The target was the bacterial phosphoribosylformylglycinamidine synthase subunit PurS.

Target sequence: MIVAVNVHLKKGVLDPQGKAVHHALETLGFKDVDGVRVGKQILLDINTDDKEKAIEIAKKAADELLANPVIENYEIEVK

Starting antibody Fv, numbered sequentially along each chain: VH: QVQLVQSGAEVKKPGASVKVSCKAFGYTFEILVIHWVRQAPGQGLEWVGWIILDDGQINYAQKFQGRVTMTRDTSISTAYMELSRLRSDDTAVYYCAREGGGRPGFGIWGQGTMVTVSS VL: DIQMTQSPSSVSASVGDRVTIACRASESIGLRLNWYQQRPGKAPQLLIYAARILQSGVPSRFSGSGSGTDFTLTINSLQPEDFATYYCQQDRGTTFTFGGGTKLEIK

All structures and effects on binding were computed predictions, and none was measured.

## Mutant 1: heavy I31L

Heavy I31L was predicted to impair binding severely, and the starting design remained the running best. In CDR-H1, the isoleucine had rested against a hydrophobic patch formed by target L9, V13, P16 and I71. With leucine, the antibody could not be placed reliably. Because these side chains are isomers, the loss suggested sensitivity to shape.

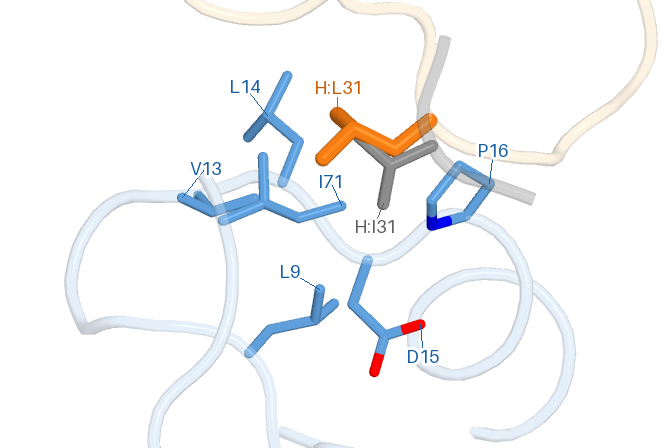
Heavy I31L, with the old side chain in gray, the new one in orange and target residues, including L9, V13, P16 and I71, in blue. Dashes in these pictures mark polar contacts in a single prediction; the text goes by what most predictions agree on, which may be fewer bonds.

## Mutant 2: heavy F29Y + heavy D54Q

Computed binding went up with heavy F29Y + heavy D54Q, and both mutations were carried forward. In CDR-H1, heavy F29 had lain against target P16, Q17 and A20, whereas tyrosine only grazed P16. In CDR-H2, the longer, neutral glutamine shifted its contact from target L14 to P16, while elsewhere light R32 lost its packing with target L65. Removing a charge beside nonpolar residues may have helped, but neither mutation was tested alone.

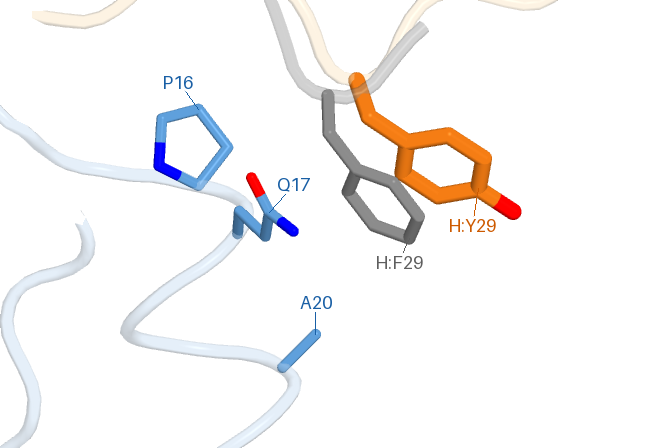
Heavy F29Y beside target P16, Q17 and A20.

## Mutant 3: light G93W

Light G93W left the modelled interaction essentially unchanged and was not retained. Glycine and tryptophan at this CDR-L3 position both made only glancing contact with target P69 and V70, so the large ring apparently found little extra surface to bury.

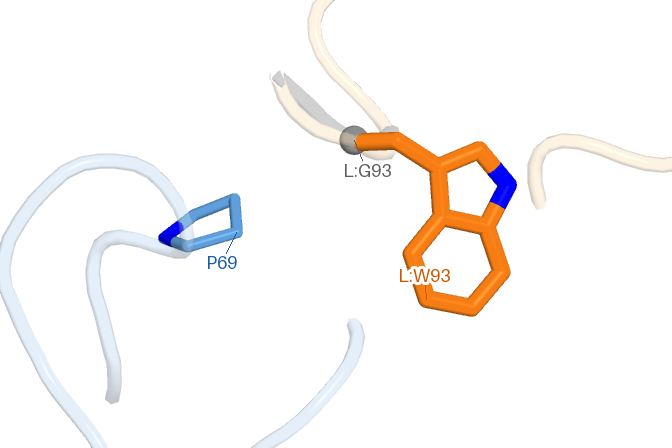
Light G93W near target P69.

## Mutant 4: light R32L

With light R32L, computed binding fell sharply, and the running best stood. The CDR-L1 arginine had hydrogen-bonded to the backbone of target D63, E64 and A67 and packed against E64. The mutant gave no dependable complex, plausibly because a leucine side chain cannot donate hydrogen bonds to carbonyls near the end of a helix.

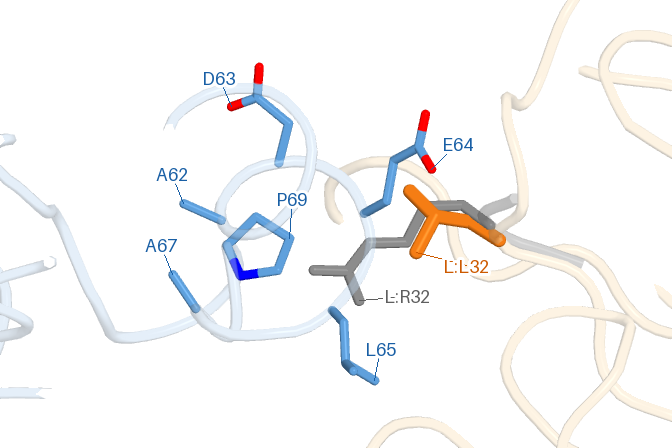
Light R32L with target D63, E64, L65 and A67.

## Mutant 5: heavy I31F

Heavy I31F made the modelled interaction much weaker and was discarded. Isoleucine's fit against target L9, V13, P16 and I71 gave way to an uncertain binding mode. Although hydrophobic, the rigid phenyl ring may have been too bulky for this patch.

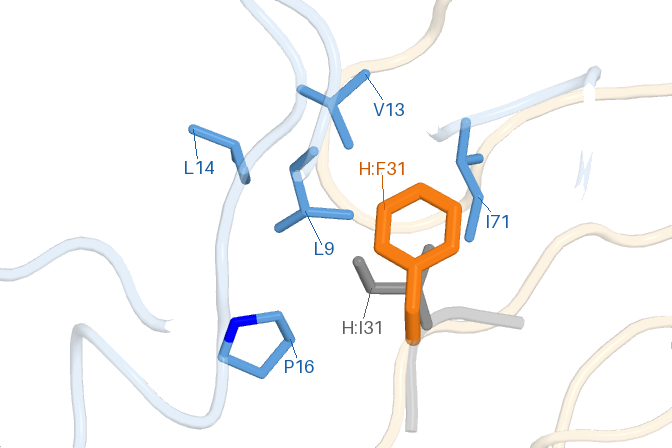
Heavy I31F among target L9, V13, P16 and I71.

## Mutant 6: light A50Y

Light A50Y was predicted to impair binding greatly, so alanine was kept. This CDR-L2 residue had only brushed target L65, and tyrosine yielded no trustworthy arrangement of the complex. A marginal contact apparently did not imply room for a larger side chain.

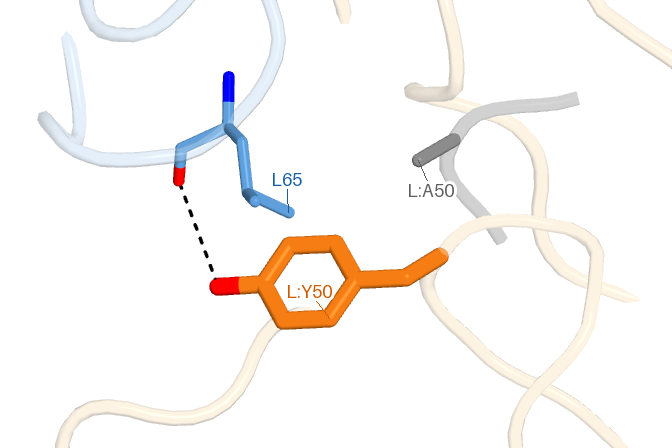
Light A50Y next to target L65.

## Mutant 7: heavy I31W

Computed binding dropped steeply with heavy I31W, leaving the running best in place. No well-defined interface replaced the packing against target L9, V13, P16 and I71. As with phenylalanine, the likely difficulty was fitting an aromatic ring where a compact aliphatic group had sat.

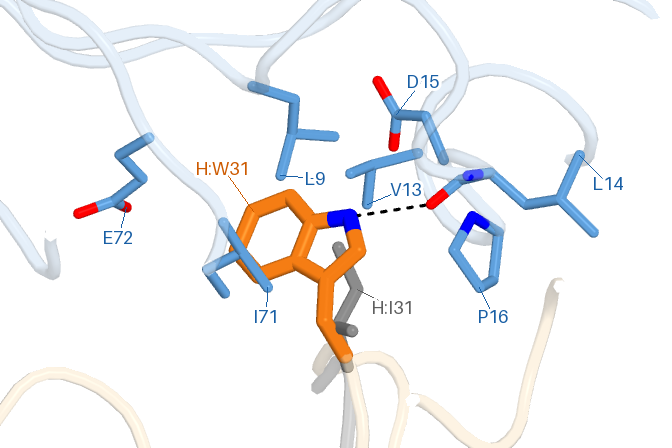
Heavy I31W with nearby target residues, including L9, V13, P16 and I71.

## Mutant 8: light R32W

The modelled interaction became far weaker with light R32W, which was set aside. The complex was too uncertain for contacts to be assigned. Together with the leucine result, this suggested that hydrophobic bulk could not replace arginine's reach, charge and hydrogen bonds to the backbone of target D63, E64 and A67.

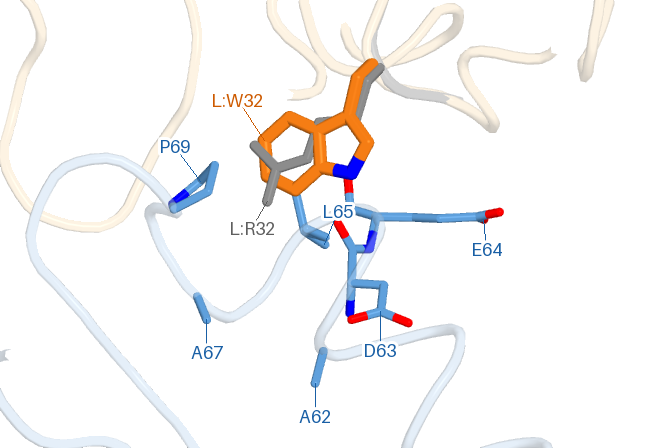
Light R32W laid onto the earlier design's pose, near target D63, E64, L65 and A67.

## Mutant 9: heavy I31L + light F96R

Heavy I31L + light F96R lowered computed binding, and neither mutation was kept. Heavy L31 still packed against target L9 and P16, but no longer against V13 or I71. In CDR-L3, light F96 had leaned on target V70, whereas arginine merely skimmed N68 and V70. Light L31 gained a backbone hydrogen bond with target E64. Reduced hydrophobic packing at either mutated site could have caused the decline.

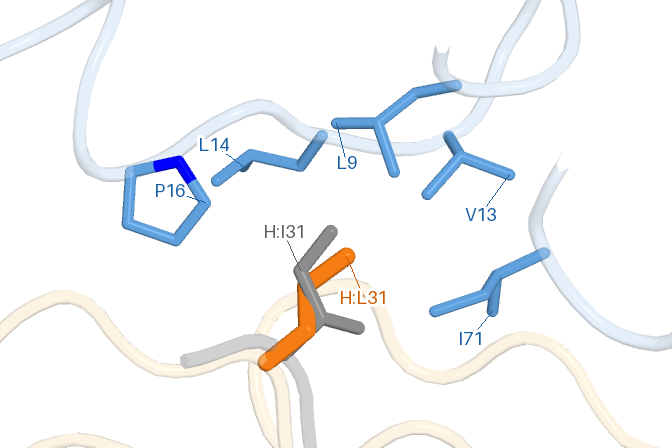
Heavy I31L in the double mutant, with target L9, V13, P16 and I71.

## Mutant 10: heavy I31L

Heavy I31L alone, now on the background carrying heavy Y29 and Q54, was predicted to impair binding and was again rejected. This time leucine contacted target L9, V13, P16 and I71 just as isoleucine had, so the contacts did not explain the loss. Branching at the β-carbon, which leucine lacks, may have given a better fit.

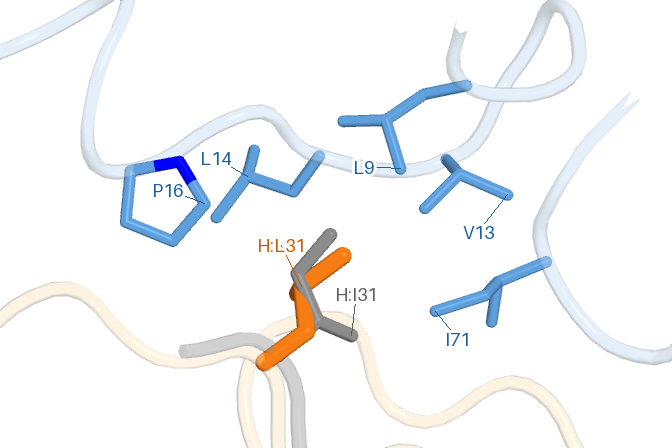
Heavy I31L as a single mutation, facing target L9, V13, P16 and I71.

## Mutant 11: heavy I52V

Heavy I52V greatly weakened the modelled interaction and was not adopted. The CDR-H2 isoleucine had packed against target I71, which valine hardly reached. The large cost of removing one methylene group suggested that this contact depended on side-chain length.

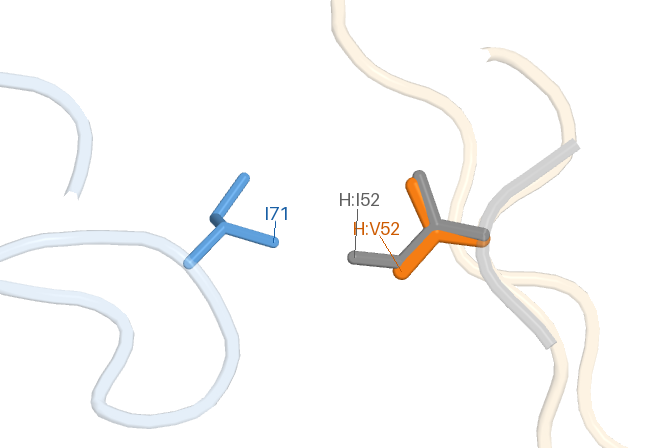
Heavy I52V opposite target I71.

## Mutant 12: heavy I52T

A large fall in computed binding followed heavy I52T, and isoleucine stayed. Where heavy I52 had met target I71, the mutant produced no credible docked structure. Threonine is as short as valine and also polar, which probably made it a poor partner for that hydrophobic side chain.

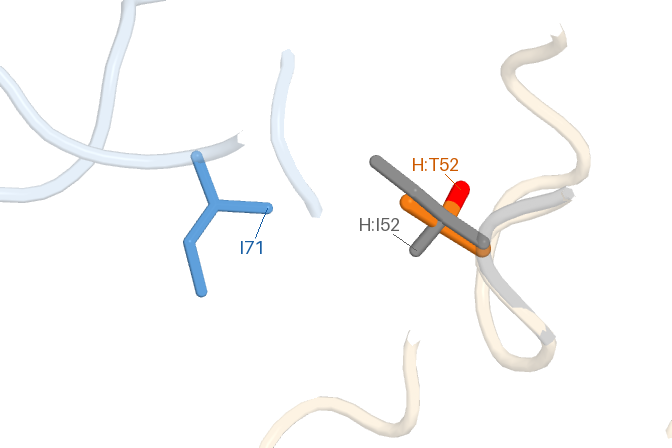
Heavy I52T beside target I71.

## Mutant 13: heavy E99R

Heavy E99R was predicted to improve binding and entered the running best. The CDR-H3 glutamate had hydrogen-bonded to target N68, whereas arginine packed against it. Heavy Q54 also gained contact with target L14. Arginine's longer side chain may have covered the target loop better, although the contacts did not show whether the charge reversal mattered.

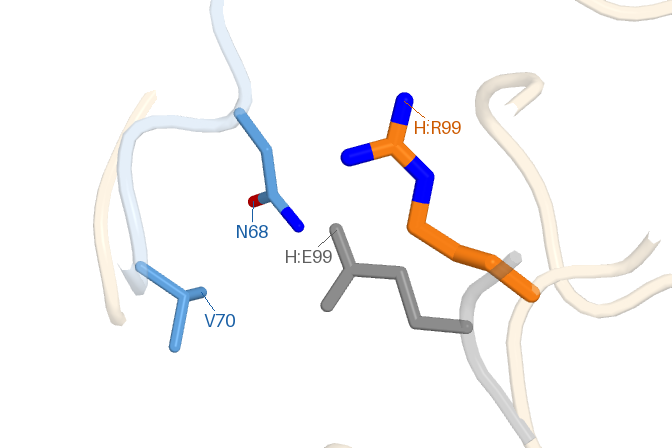
Heavy E99R with target N68 and V70.

## Mutant 14: heavy D55I

Computed binding went far down with heavy D55I, so aspartate was retained. In CDR-H2, its hydrogen bond to the backbone of target L14 was exchanged for packing against V13 and L14. Heavy Q54 also lost contact with target P16, and heavy Q57 lost its hydrogen bond to the backbone of target G12. The aspartate probably accepted a bond from a backbone amide and held the loops in register, which nonpolar contact could not do.

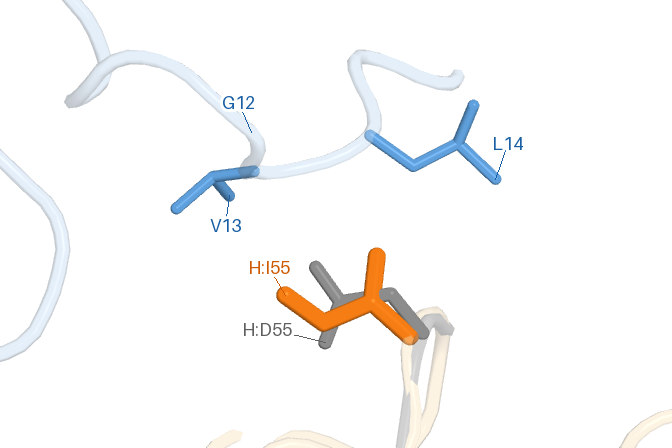
Heavy D55I alongside target G12, V13 and L14.

## Mutant 15: heavy Y29H + heavy I31R

Heavy Y29H + heavy I31R made the modelled interaction much weaker, and the pair was dropped. In the running best, heavy Y29 by then lay against target Q17 and A20, and heavy I31 against target L9, V13, P16 and I71. The mutant could not be positioned with confidence. A charge in the hydrophobic patch was a plausible cause, but the effect of the histidine could not be separated.

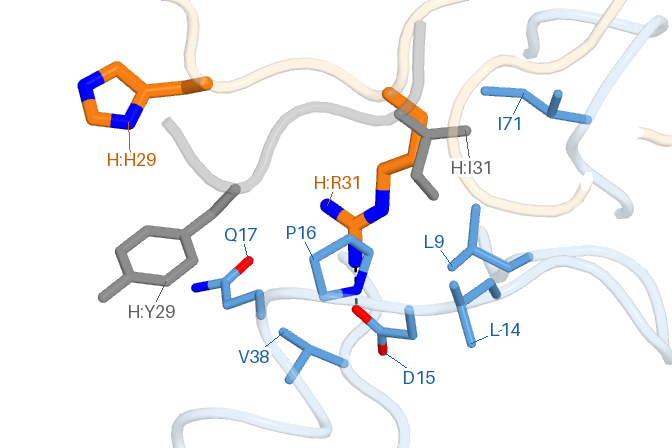
Heavy Y29H + heavy I31R near target L9, P16, Q17 and I71.

## Mutant 16: light G30R

Light G30R strengthened the modelled interaction and was carried forward. The CDR-L1 glycine had scarcely reached target E64. Arginine packed against that residue, formed a salt bridge with it and hydrogen-bonded to the backbone of target D63.

Elsewhere, light L31 gained a backbone hydrogen bond with target E64, and framework residue light Y49 met target L65. Heavy Q54 lost contact with target L14, and light R32 lost its bond to the backbone of target A67. A positive side chain beside the acidic helix probably helped outweigh these losses.

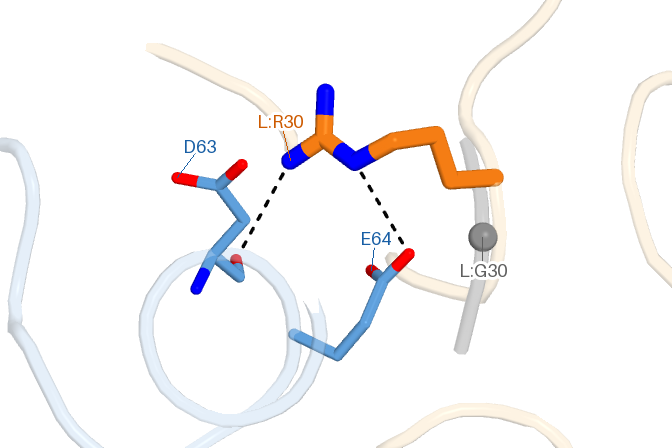
Light G30R beside target D63 and E64.

## Mutant 17: heavy I31V

Computed binding rose with heavy I31V, which joined the running best. Valine preserved the contacts with target L9, V13, P16 and I71, and heavy Q54 regained contact with target L14. Given the leucine and aromatic mutants, the patch appeared to prefer a compact, β-branched residue, with valine perhaps fitting more easily than isoleucine.

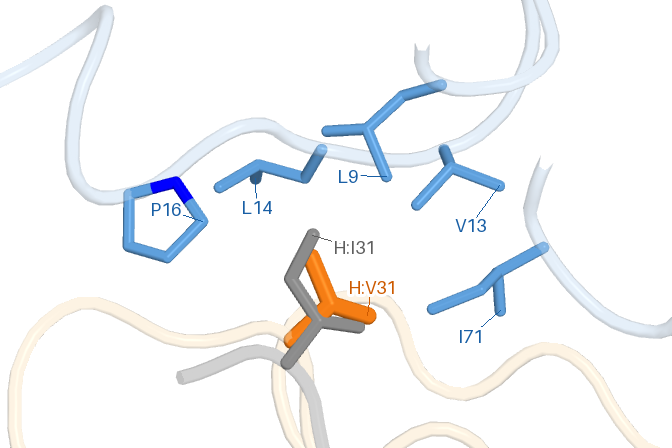
Heavy I31V among target L9, V13, L14, P16 and I71.

## Mutant 18: heavy Q57S

Heavy Q57S was predicted to impair binding and was not kept. The CDR-H2 glutamine had hydrogen-bonded to the backbone of target G12, whereas serine, presumably too short, made no persistent contact. Heavy D55 also lost its bond to the backbone of target L14, suggesting, as heavy D55I had, that these interactions supported each other.

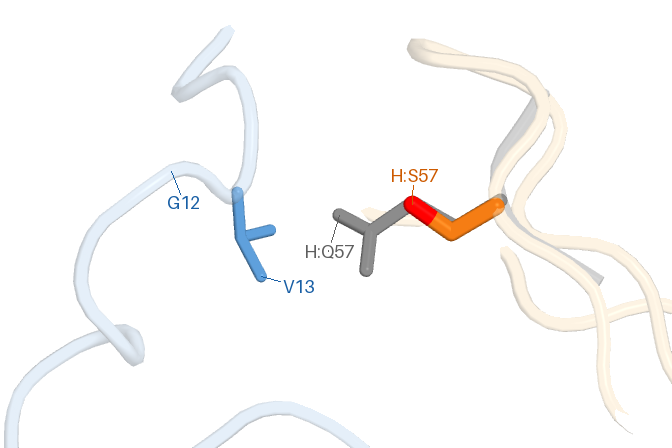
Heavy Q57S near target G12 and V13.

## Overall best design

Mutant 17 was the overall best, with predicted binding far stronger than that of the starting design. It carried heavy F29Y + I31V + D54Q + E99R and light G30R.

Final sequence: VH: QVQLVQSGAEVKKPGASVKVSCKAFGYTYEVLVIHWVRQAPGQGLEWVGWIILQDGQINYAQKFQGRVTMTRDTSISTAYMELSRLRSDDTAVYYCARRGGGRPGFGIWGQGTMVTVSS VL: DIQMTQSPSSVSASVGDRVTIACRASESIRLRLNWYQQRPGKAPQLLIYAARILQSGVPSRFSGSGSGTDFTLTINSLQPEDFATYYCQQDRGTTFTFGGGTKLEIK

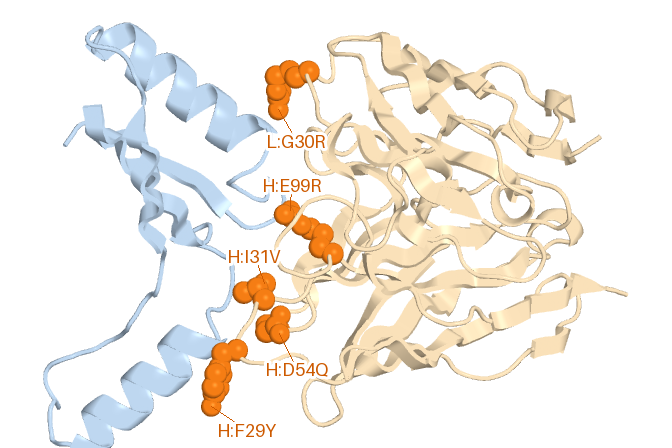
The final complex, with the target in pale blue, the antibody in pale orange and side chains that differ from the start as orange spheres.

## What the predictions favored

On the target's hydrophobic surface, the predictions favored closely fitted side chains: a small β-branched residue at heavy 31 for target L9, V13, P16 and I71, and the longer isoleucine at heavy 52 for target I71. Heavy V33, heavy W50 and light F96 covered target V70, and heavy P104 met target L65, although none was varied alone. Heavy Y29 and Q54 were supported only as a pair.

Among polar contacts, the predictions favored heavy D55 and Q57 for the backbone of target L14 and G12, arginine at heavy 99 for target N68, and arginines at light 30 and 32 for target D63 and E64. They argued against leucine or aromatic rings at heavy 31, shorter residues at heavy 52 or 57, tyrosine at light 50, and hydrophobic replacements for the hydrogen-bonding side chains at heavy 55 and light 32.